Engineer: The target is a DNA-binding protein from Pseudomonadota, possibly a single domain of it: MRTFKSQIRFFSCFGLLFFSPLHLYAQSQQAIEVKEAYKYVGETMIVCGRIVSTKYLKRASGGPIFLNFGRDYPNQQMTGLIWFGRFSEYFSYKPEKFLKRKNVCVKGYISEHEGKTQMEIRTEKQIKLRE

Our starting design is a 72-residue minibinder: EEGELSEDEALIRMATSFELDQDPAGRKLSKEKREEVAKKMAKAEMKIIEEGSDNYAKEFDKAFERILKEYQ

Modelled complex:
């Protein structure tokens, strides 16, 4: 009963290497602590840490909210970026107030700017409270 | 007189750099040029915010087009 299905699964596993963008994406989604996020610029990861402070620039283009992970500005280990002026309908709470001092895990693409690690967050579904 | 870059300007610069990494025209620029564009945009945006214009989006787009053109 399993012999035929096992062979199909072996073939499918080898085929995963040939749709490598999706395969690499799945491999890079393991959870990491935010202090390690700088090692994974260019990857989509689940990043876990404490949001120690927030800043809402309501009048700036896109109404961005910045979430400082691990340490306060300017020493944050990662900056979460929410374009709240554009994506407020995807949040059932005010992120700059609700998420402040919360332990969370956030799934997203890790990028960098002038050596500073960052992640865009578009919906609350990317954020899970830890604990 | 050169003061420290304000937190607001620094954060806007970071956000602009992120958007340029996603923008097709921005992706044609080298990383160094994108960072220069982000610096100029952050300064321009701070001025627009200080003015409190009701035409904020139009002033932003005008500045972005002009600054990006300098590097094409």
């Amino acid at each position: 009963m399993r012999t035929f299905k096992s062979q199909i699964r072996f073939f499918s596993c080898f085929g995963l290497l040939f749709f490598s963008p999706l395969h690499l994406y799945a491999q890079s989604q393991q959870a990491i602590e935010v202090k390690e996020a700088y090692k994974y610029v260019g990857e989509t990861m689940i990043v876990c840490g404490r949001i120690v402070s927030t800043k809402y620039l309501k009048r700036a283009s896109g109404g961005p909210i910045f979430l400082n992970f691990g340490r306060d500005y300017p020493n944050q280990q990662m900056t979460g970026l929410i374009w709240f002026g554009r994506f407020s309908e995807y949040f059932s709470y005010k992120p700059e107030k609700f998420l402040k001092r919360k332990n969370v895990c956030v799934k997203g693409y890790i990028s960098e700017h002038e050596g500073k690690t960052q992640m865009e967050i578009r919906t609350e579904k990317q954020i899970k409270l830890r604990e | 007189e050169e003061g420290e870059l304000s937190e607001d300007e620094a954060l806007i610069r970071m956000a602009t750099s992120f958007e340029l990494d996603q923008d097709p025209a921005g992706r044609k620029l080298s990383k160094e040029k994108r960072e220069e564009v982000a610096k100029k945009m952050a300064k321009a945006e701070m001025k627009i915010i200080e003015e409190g214009s009701d035409n904020y989006a139009k002033e932003f787009d005008k500045a972005f087009e002009r600054i990006l053109k300098e590097y094409q």

How does it sit?

Analyst: All structures and binding effects here are computed predictions, not laboratory measurements. The binder's first helix lies across the target's strands, with L11, M14, A15 and F18 facing a largely hydrophobic surface that includes target F66, L81 and W83. Around them, binder D8, R13 and E19 form salt bridges with target K55, E114 and R86, respectively. The third and fourth helices meet the target loop from R59 to S61.

Engineer: Binder I49 rests against R59 and A60 in that loop. What does I49W do?

Analyst: It is predicted to be tolerated, and the template, our best design so far, stays. Tryptophan keeps both neighbours and hydrogen-bonds to the R59 backbone, but some packing elsewhere is lost, which may cancel the gain.

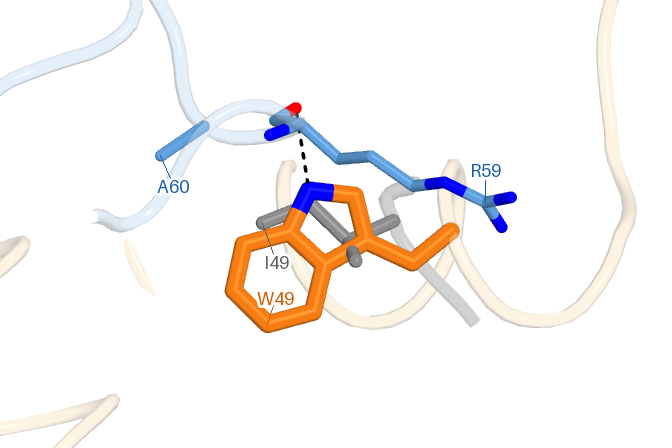
I49W beside target R59 and A60, with the old side chain gray, the new one orange and target residues blue. Only one of the repeated predictions is pictured each time, with dashes for its possible hydrogen bonds; only those that persist from model to model count as bonds in the text.

Engineer: Binder S17 touches and hydrogen-bonds to target H113. How does S17P fare?

Analyst: It comes out far behind in the prediction, with no reliable placement on the target. Proline removes the hydroxyl and lacks a backbone NH, so it probably disrupts the main binding helix too.

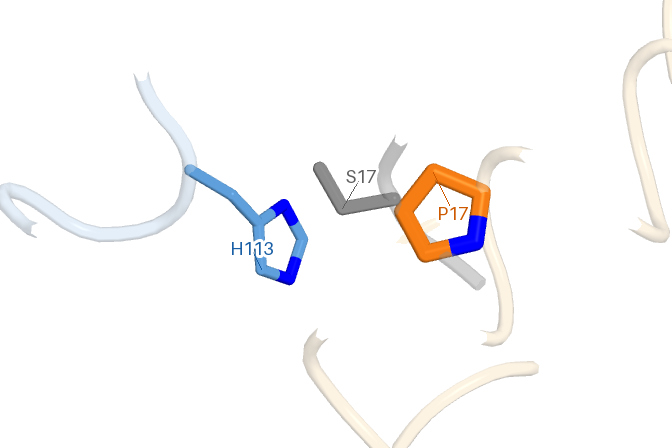
S17P with target H113.

Engineer: Binder D21 has no lasting contact with the target. What about D21A?

Analyst: The score is essentially unchanged. Alanine makes no steady contact either, so the aspartate seems dispensable here.

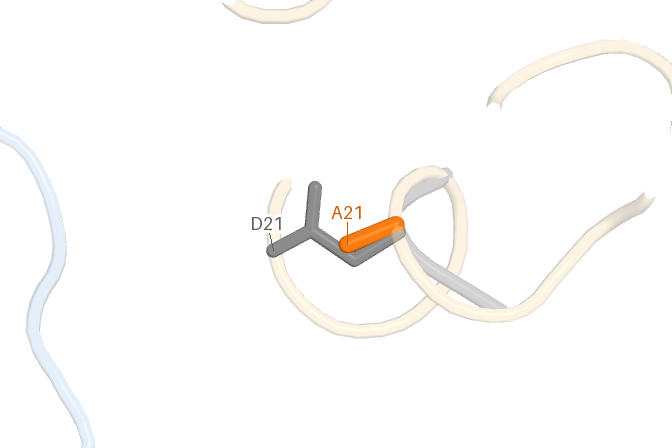
D21A, with no target residue near enough to draw.

Engineer: Binder D8 pairs with target K55 and lies against L57. And D8H?

Analyst: That is predicted to be severely damaging, and the model cannot settle on a binding mode. Histidine is bulkier and usually neutral, so it presumably cannot replace the salt bridge.

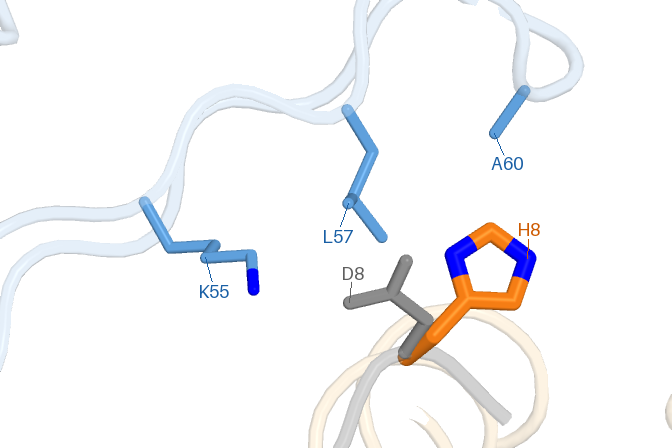
D8H near target K55, L57 and A60.

Engineer: Binder A15 nestles against target F66, L81 and W83. What happens with A15F?

Analyst: It underperforms badly in silico and yields no trustworthy complex. A methyl group already reaches those side chains, so a phenyl ring probably holds the helix off the surface.

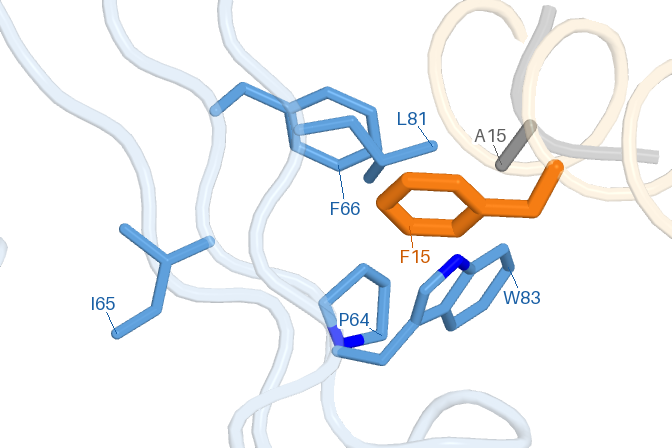
A15F among target P64, F66, L81 and W83.

Engineer: This variant combines E35K and E45D. Binder E35 hydrogen-bonds to target H113 near the like-charged E114, while binder E45 touches A60 and bonds to the S61 backbone.

Analyst: The pair is inferior by the score. K35 loses the H113 bond and only grazes E114, and binder R13 loses its bridge to E114. D45 still bonds to S61 but leaves A60. Those losses may explain the drop, though neither mutation can be blamed separately.

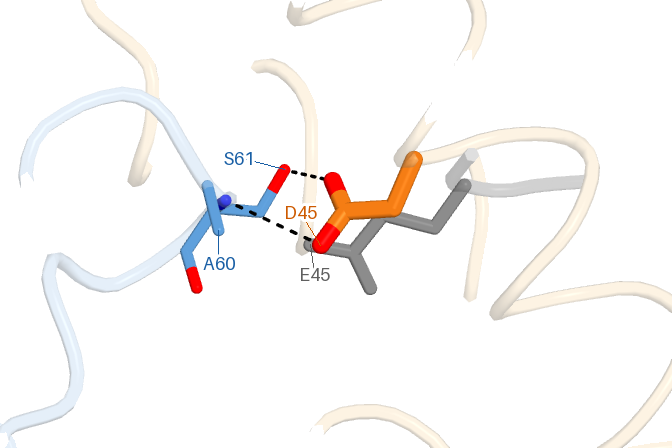
E45D with target A60 and S61.

Engineer: Binder L11 sits against target K55 and F66. How is L11I?

Analyst: It falls far behind in the prediction, and its placement is uncertain. Isoleucine has leucine's size but branches next to the backbone, which may suit this helical position poorly.

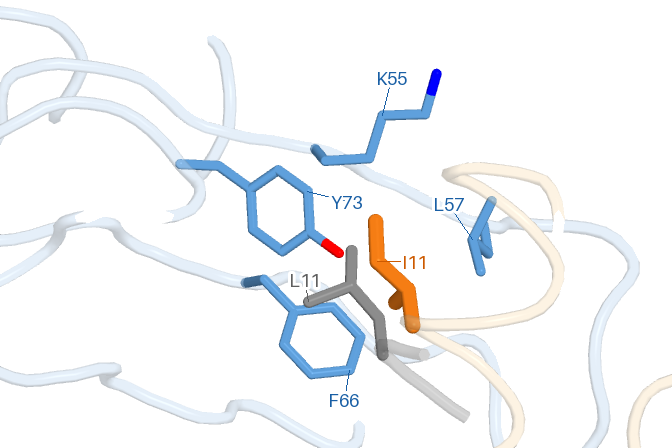
L11I near target K55, L57, F66 and Y73.

Engineer: Back at binder D21, which lacks a steady partner, what does D21E do?

Analyst: It is predicted to be tolerated, without benefit. The longer side chain just brushes target E112, apparently too lightly for their like charges to matter.

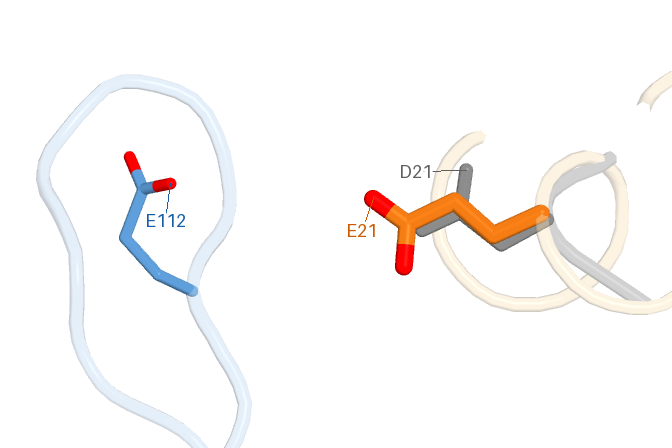
D21E with target E112.

Engineer: Binder E45 meets target A60 and the S61 backbone. What about E45R?

Analyst: It underperforms in silico, with no dependable binding mode. Glutamate can accept a hydrogen bond from a backbone NH, whereas arginine's side chain is a donor, so it may lose that hold on the loop.

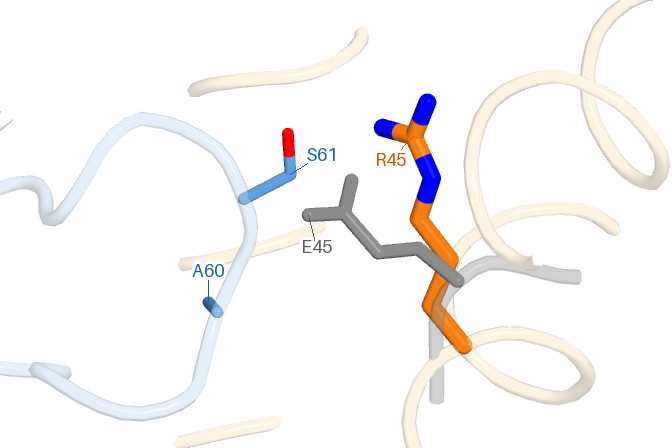
E45R beside target A60 and S61.

Engineer: And E45I, replacing the same link to S61?

Analyst: That is inferior by the score too, and its position on the target is unresolved. Isoleucine's side chain cannot hydrogen-bond at all. The loop seems to favor an acceptor, although the variant with aspartate shows that having one is no guarantee.

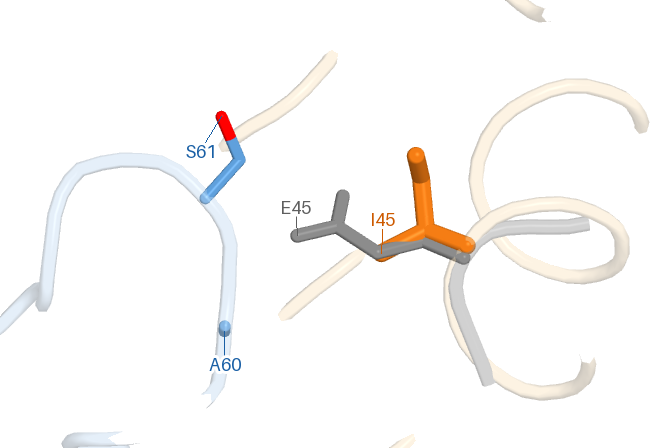
E45I beside target A60 and S61.

Engineer: Now F18Y together with A57E. Binder F18 contacts target L81 and E120, and binder A57 has no steady partner.

Analyst: This variant comes out far ahead in the prediction and becomes the template. Y18 keeps those contacts, reaches H113 and Q118, and hydrogen-bonds to E120. E57 has no lasting contact, though binder Y56 and F60 now lean on target R59. The new hydroxyl is a plausible cause, but neither mutation is tested alone.

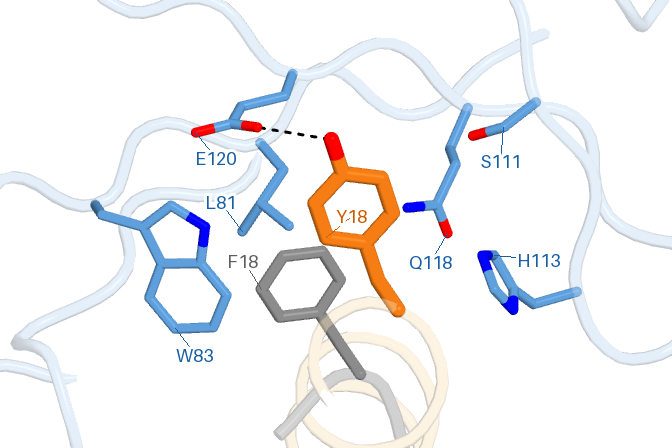
F18Y with target L81, H113, Q118 and E120.

Engineer: Binder L11 still touches target K55 and F66. What does L11I do on this template?

Analyst: Again it is predicted to be severely damaging. This time it has a defined placement, touching K55, L57, P64 and F66, but binder A15 loses F66 and L81. The branched side chain may unseat the neighbouring turn of the helix.

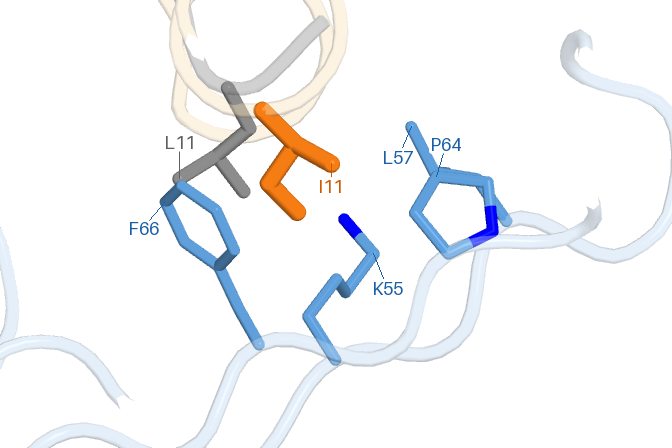
L11I with target K55, L57, P64 and F66.

Engineer: What if that leucine gives way to glutamine, L11Q?

Analyst: It outperforms the template in silico and replaces it. Q11 keeps F66 and hydrogen-bonds to target N68 and T79, while binder E7 also bonds to N68. Glutamine, like leucine, is unbranched near the backbone, and its amide seems to suit the polar rim of this patch.

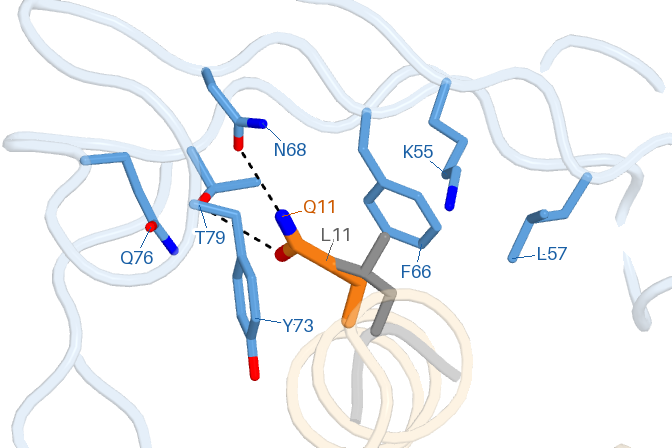
L11Q with target F66, N68 and T79.

Engineer: Binder Y18 now lies against target S111, H113 and E120, hydrogen-bonding to E120. How does Y18R fare?

Analyst: It is markedly inferior by the score. Arginine forms a salt bridge with E120, but it loses S111 and approaches the positive target R122. Repulsion and the cost of confining a charge may outweigh the bridge.

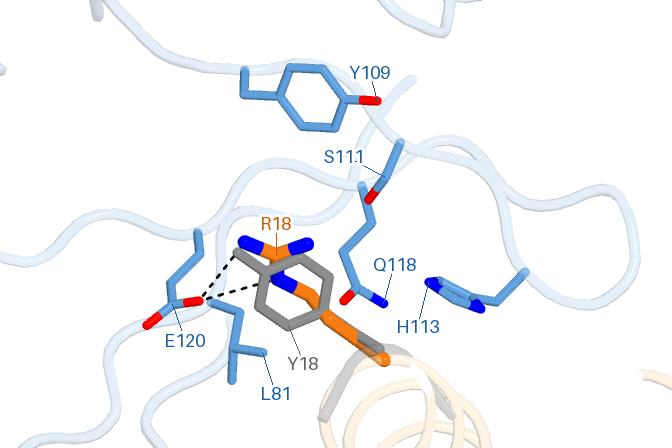
Y18R near target S111, H113 and E120.

Engineer: Binder E57 only skims target S61 and G62. And E57K?

Analyst: The prediction comes out about level, so E57 stays. Lysine finds no steady partner, which suggests that the sign of the charge matters little here.

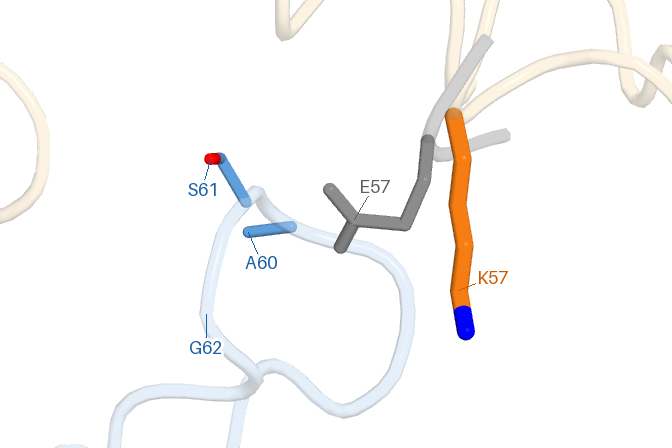
E57K near target A60, S61 and G62.

Engineer: Binder D8 still bridges to target K55 and touches L57. What about D8N?

Analyst: It drops far behind in the prediction, with no convincing complex. Asparagine has nearly the same shape but no charge. Taken with the histidine result, this points to the salt bridge as what matters.

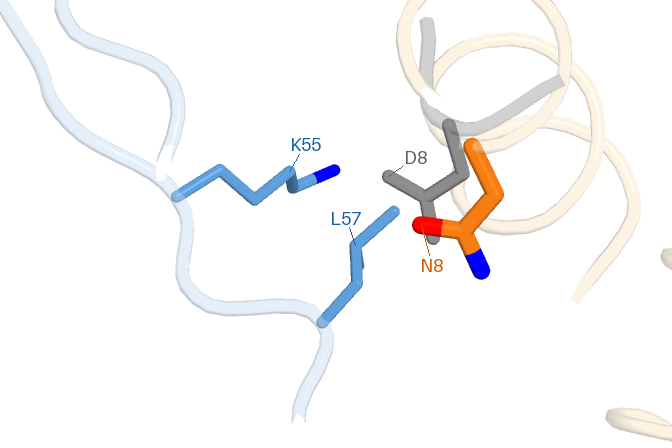
D8N with target K55 and L57.

Engineer: What does Y18V do in place of the ring that meets target S111, H113 and E120?

Analyst: It is predicted to be advantageous and becomes the template. The binder shifts, and V18 settles against L81 and Q118. Binder M14 gains F66 and Q118, and Q11 gains Y73, while E7 loses its N68 bond. The smaller side chain may let the helix seat differently, so the tyrosine's bond to E120 appears replaceable.

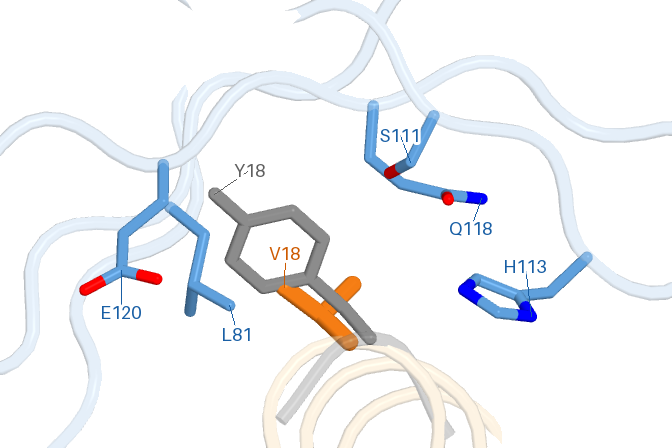
Y18V with target L81, Q118 and E120.

Engineer: Here E35R comes with I48R. Binder E35 has only a faint contact with target E114, and binder I48 has no steady one.

Analyst: Together they underperform heavily in silico. R35 lies against E114 and R48 hydrogen-bonds to S61, but the binder moves, losing the bridge from its R13 to E114 and the contacts of Q11 with Y73 and I12 with A60. That bridge also disappears in the variant containing E35K, so a positive residue 35 may compete with R13, but neither variant isolates it.

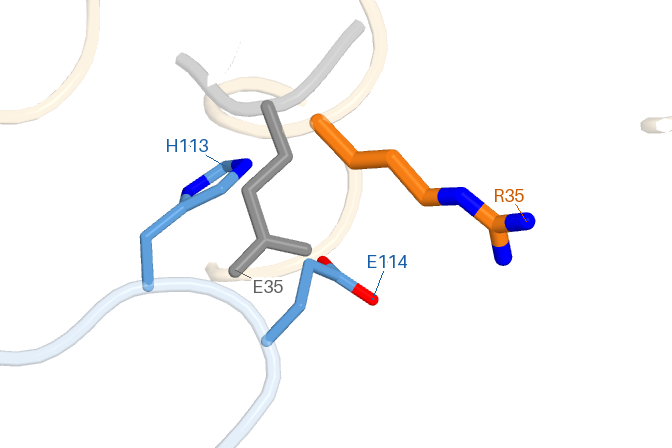
E35R near target H113 and E114.

Engineer: Binder Q22 hydrogen-bonds to target E120 and R122. How is Q22K?

Analyst: It is predicted to be tolerated, and Q22 stays. Lysine bridges to E120 but sits near R122, so attraction and repulsion may offset each other.

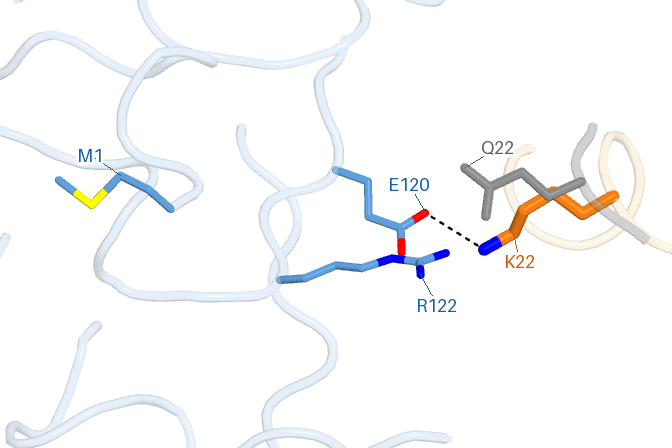
Q22K with target E120 and R122.

Engineer: Which design is best overall?

Analyst: The one carrying L11Q, F18V (by way of tyrosine) and A57E. It comes out far ahead of the start in the prediction, with a confidently modelled interface. Its sequence is: EEGELSEDEAQIRMATSVELDQDPAGRKLSKEKREEVAKKMAKAEMKIIEEGSDNYEKEFDKAFERILKEYQ

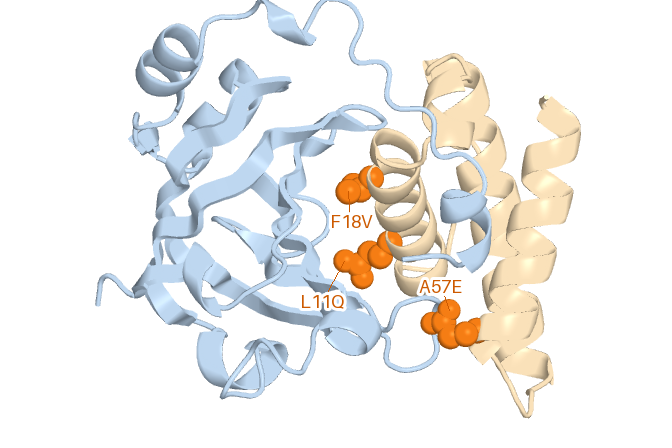
The final complex, with the target pale blue, the binder pale orange and side chains that differ from the start as orange spheres.

Engineer: So what does this target want from a binder?

Analyst: The predictions favor an unbroken helix across target F66, L81 and W83, with binder M14 against F66 and a small side chain at 15. Binder position 8 should keep its negative charge for target K55. Position 11 does best with glutamine, which ends up against target F66 and Y73, its earlier hydrogen bonds no longer evident. Position 18 favors an uncharged residue, with compact valine against target L81 and Q118 the best tried.

At the edges, the favored design keeps binder E45 bonded to the target's S61 backbone, and binder R13 and E19 paired with target E114 and R86, though those two are never mutated. Binder positions 21, 22, 49 and 57 tolerate the substitutions tried.

The predictions argue against proline at 17, a bulky ring at 15, isoleucine at 11, a neutral residue at 8, arginine at 18, and arginine or isoleucine at 45. A positive charge at 35 is suspect too, though it appears only alongside other mutations.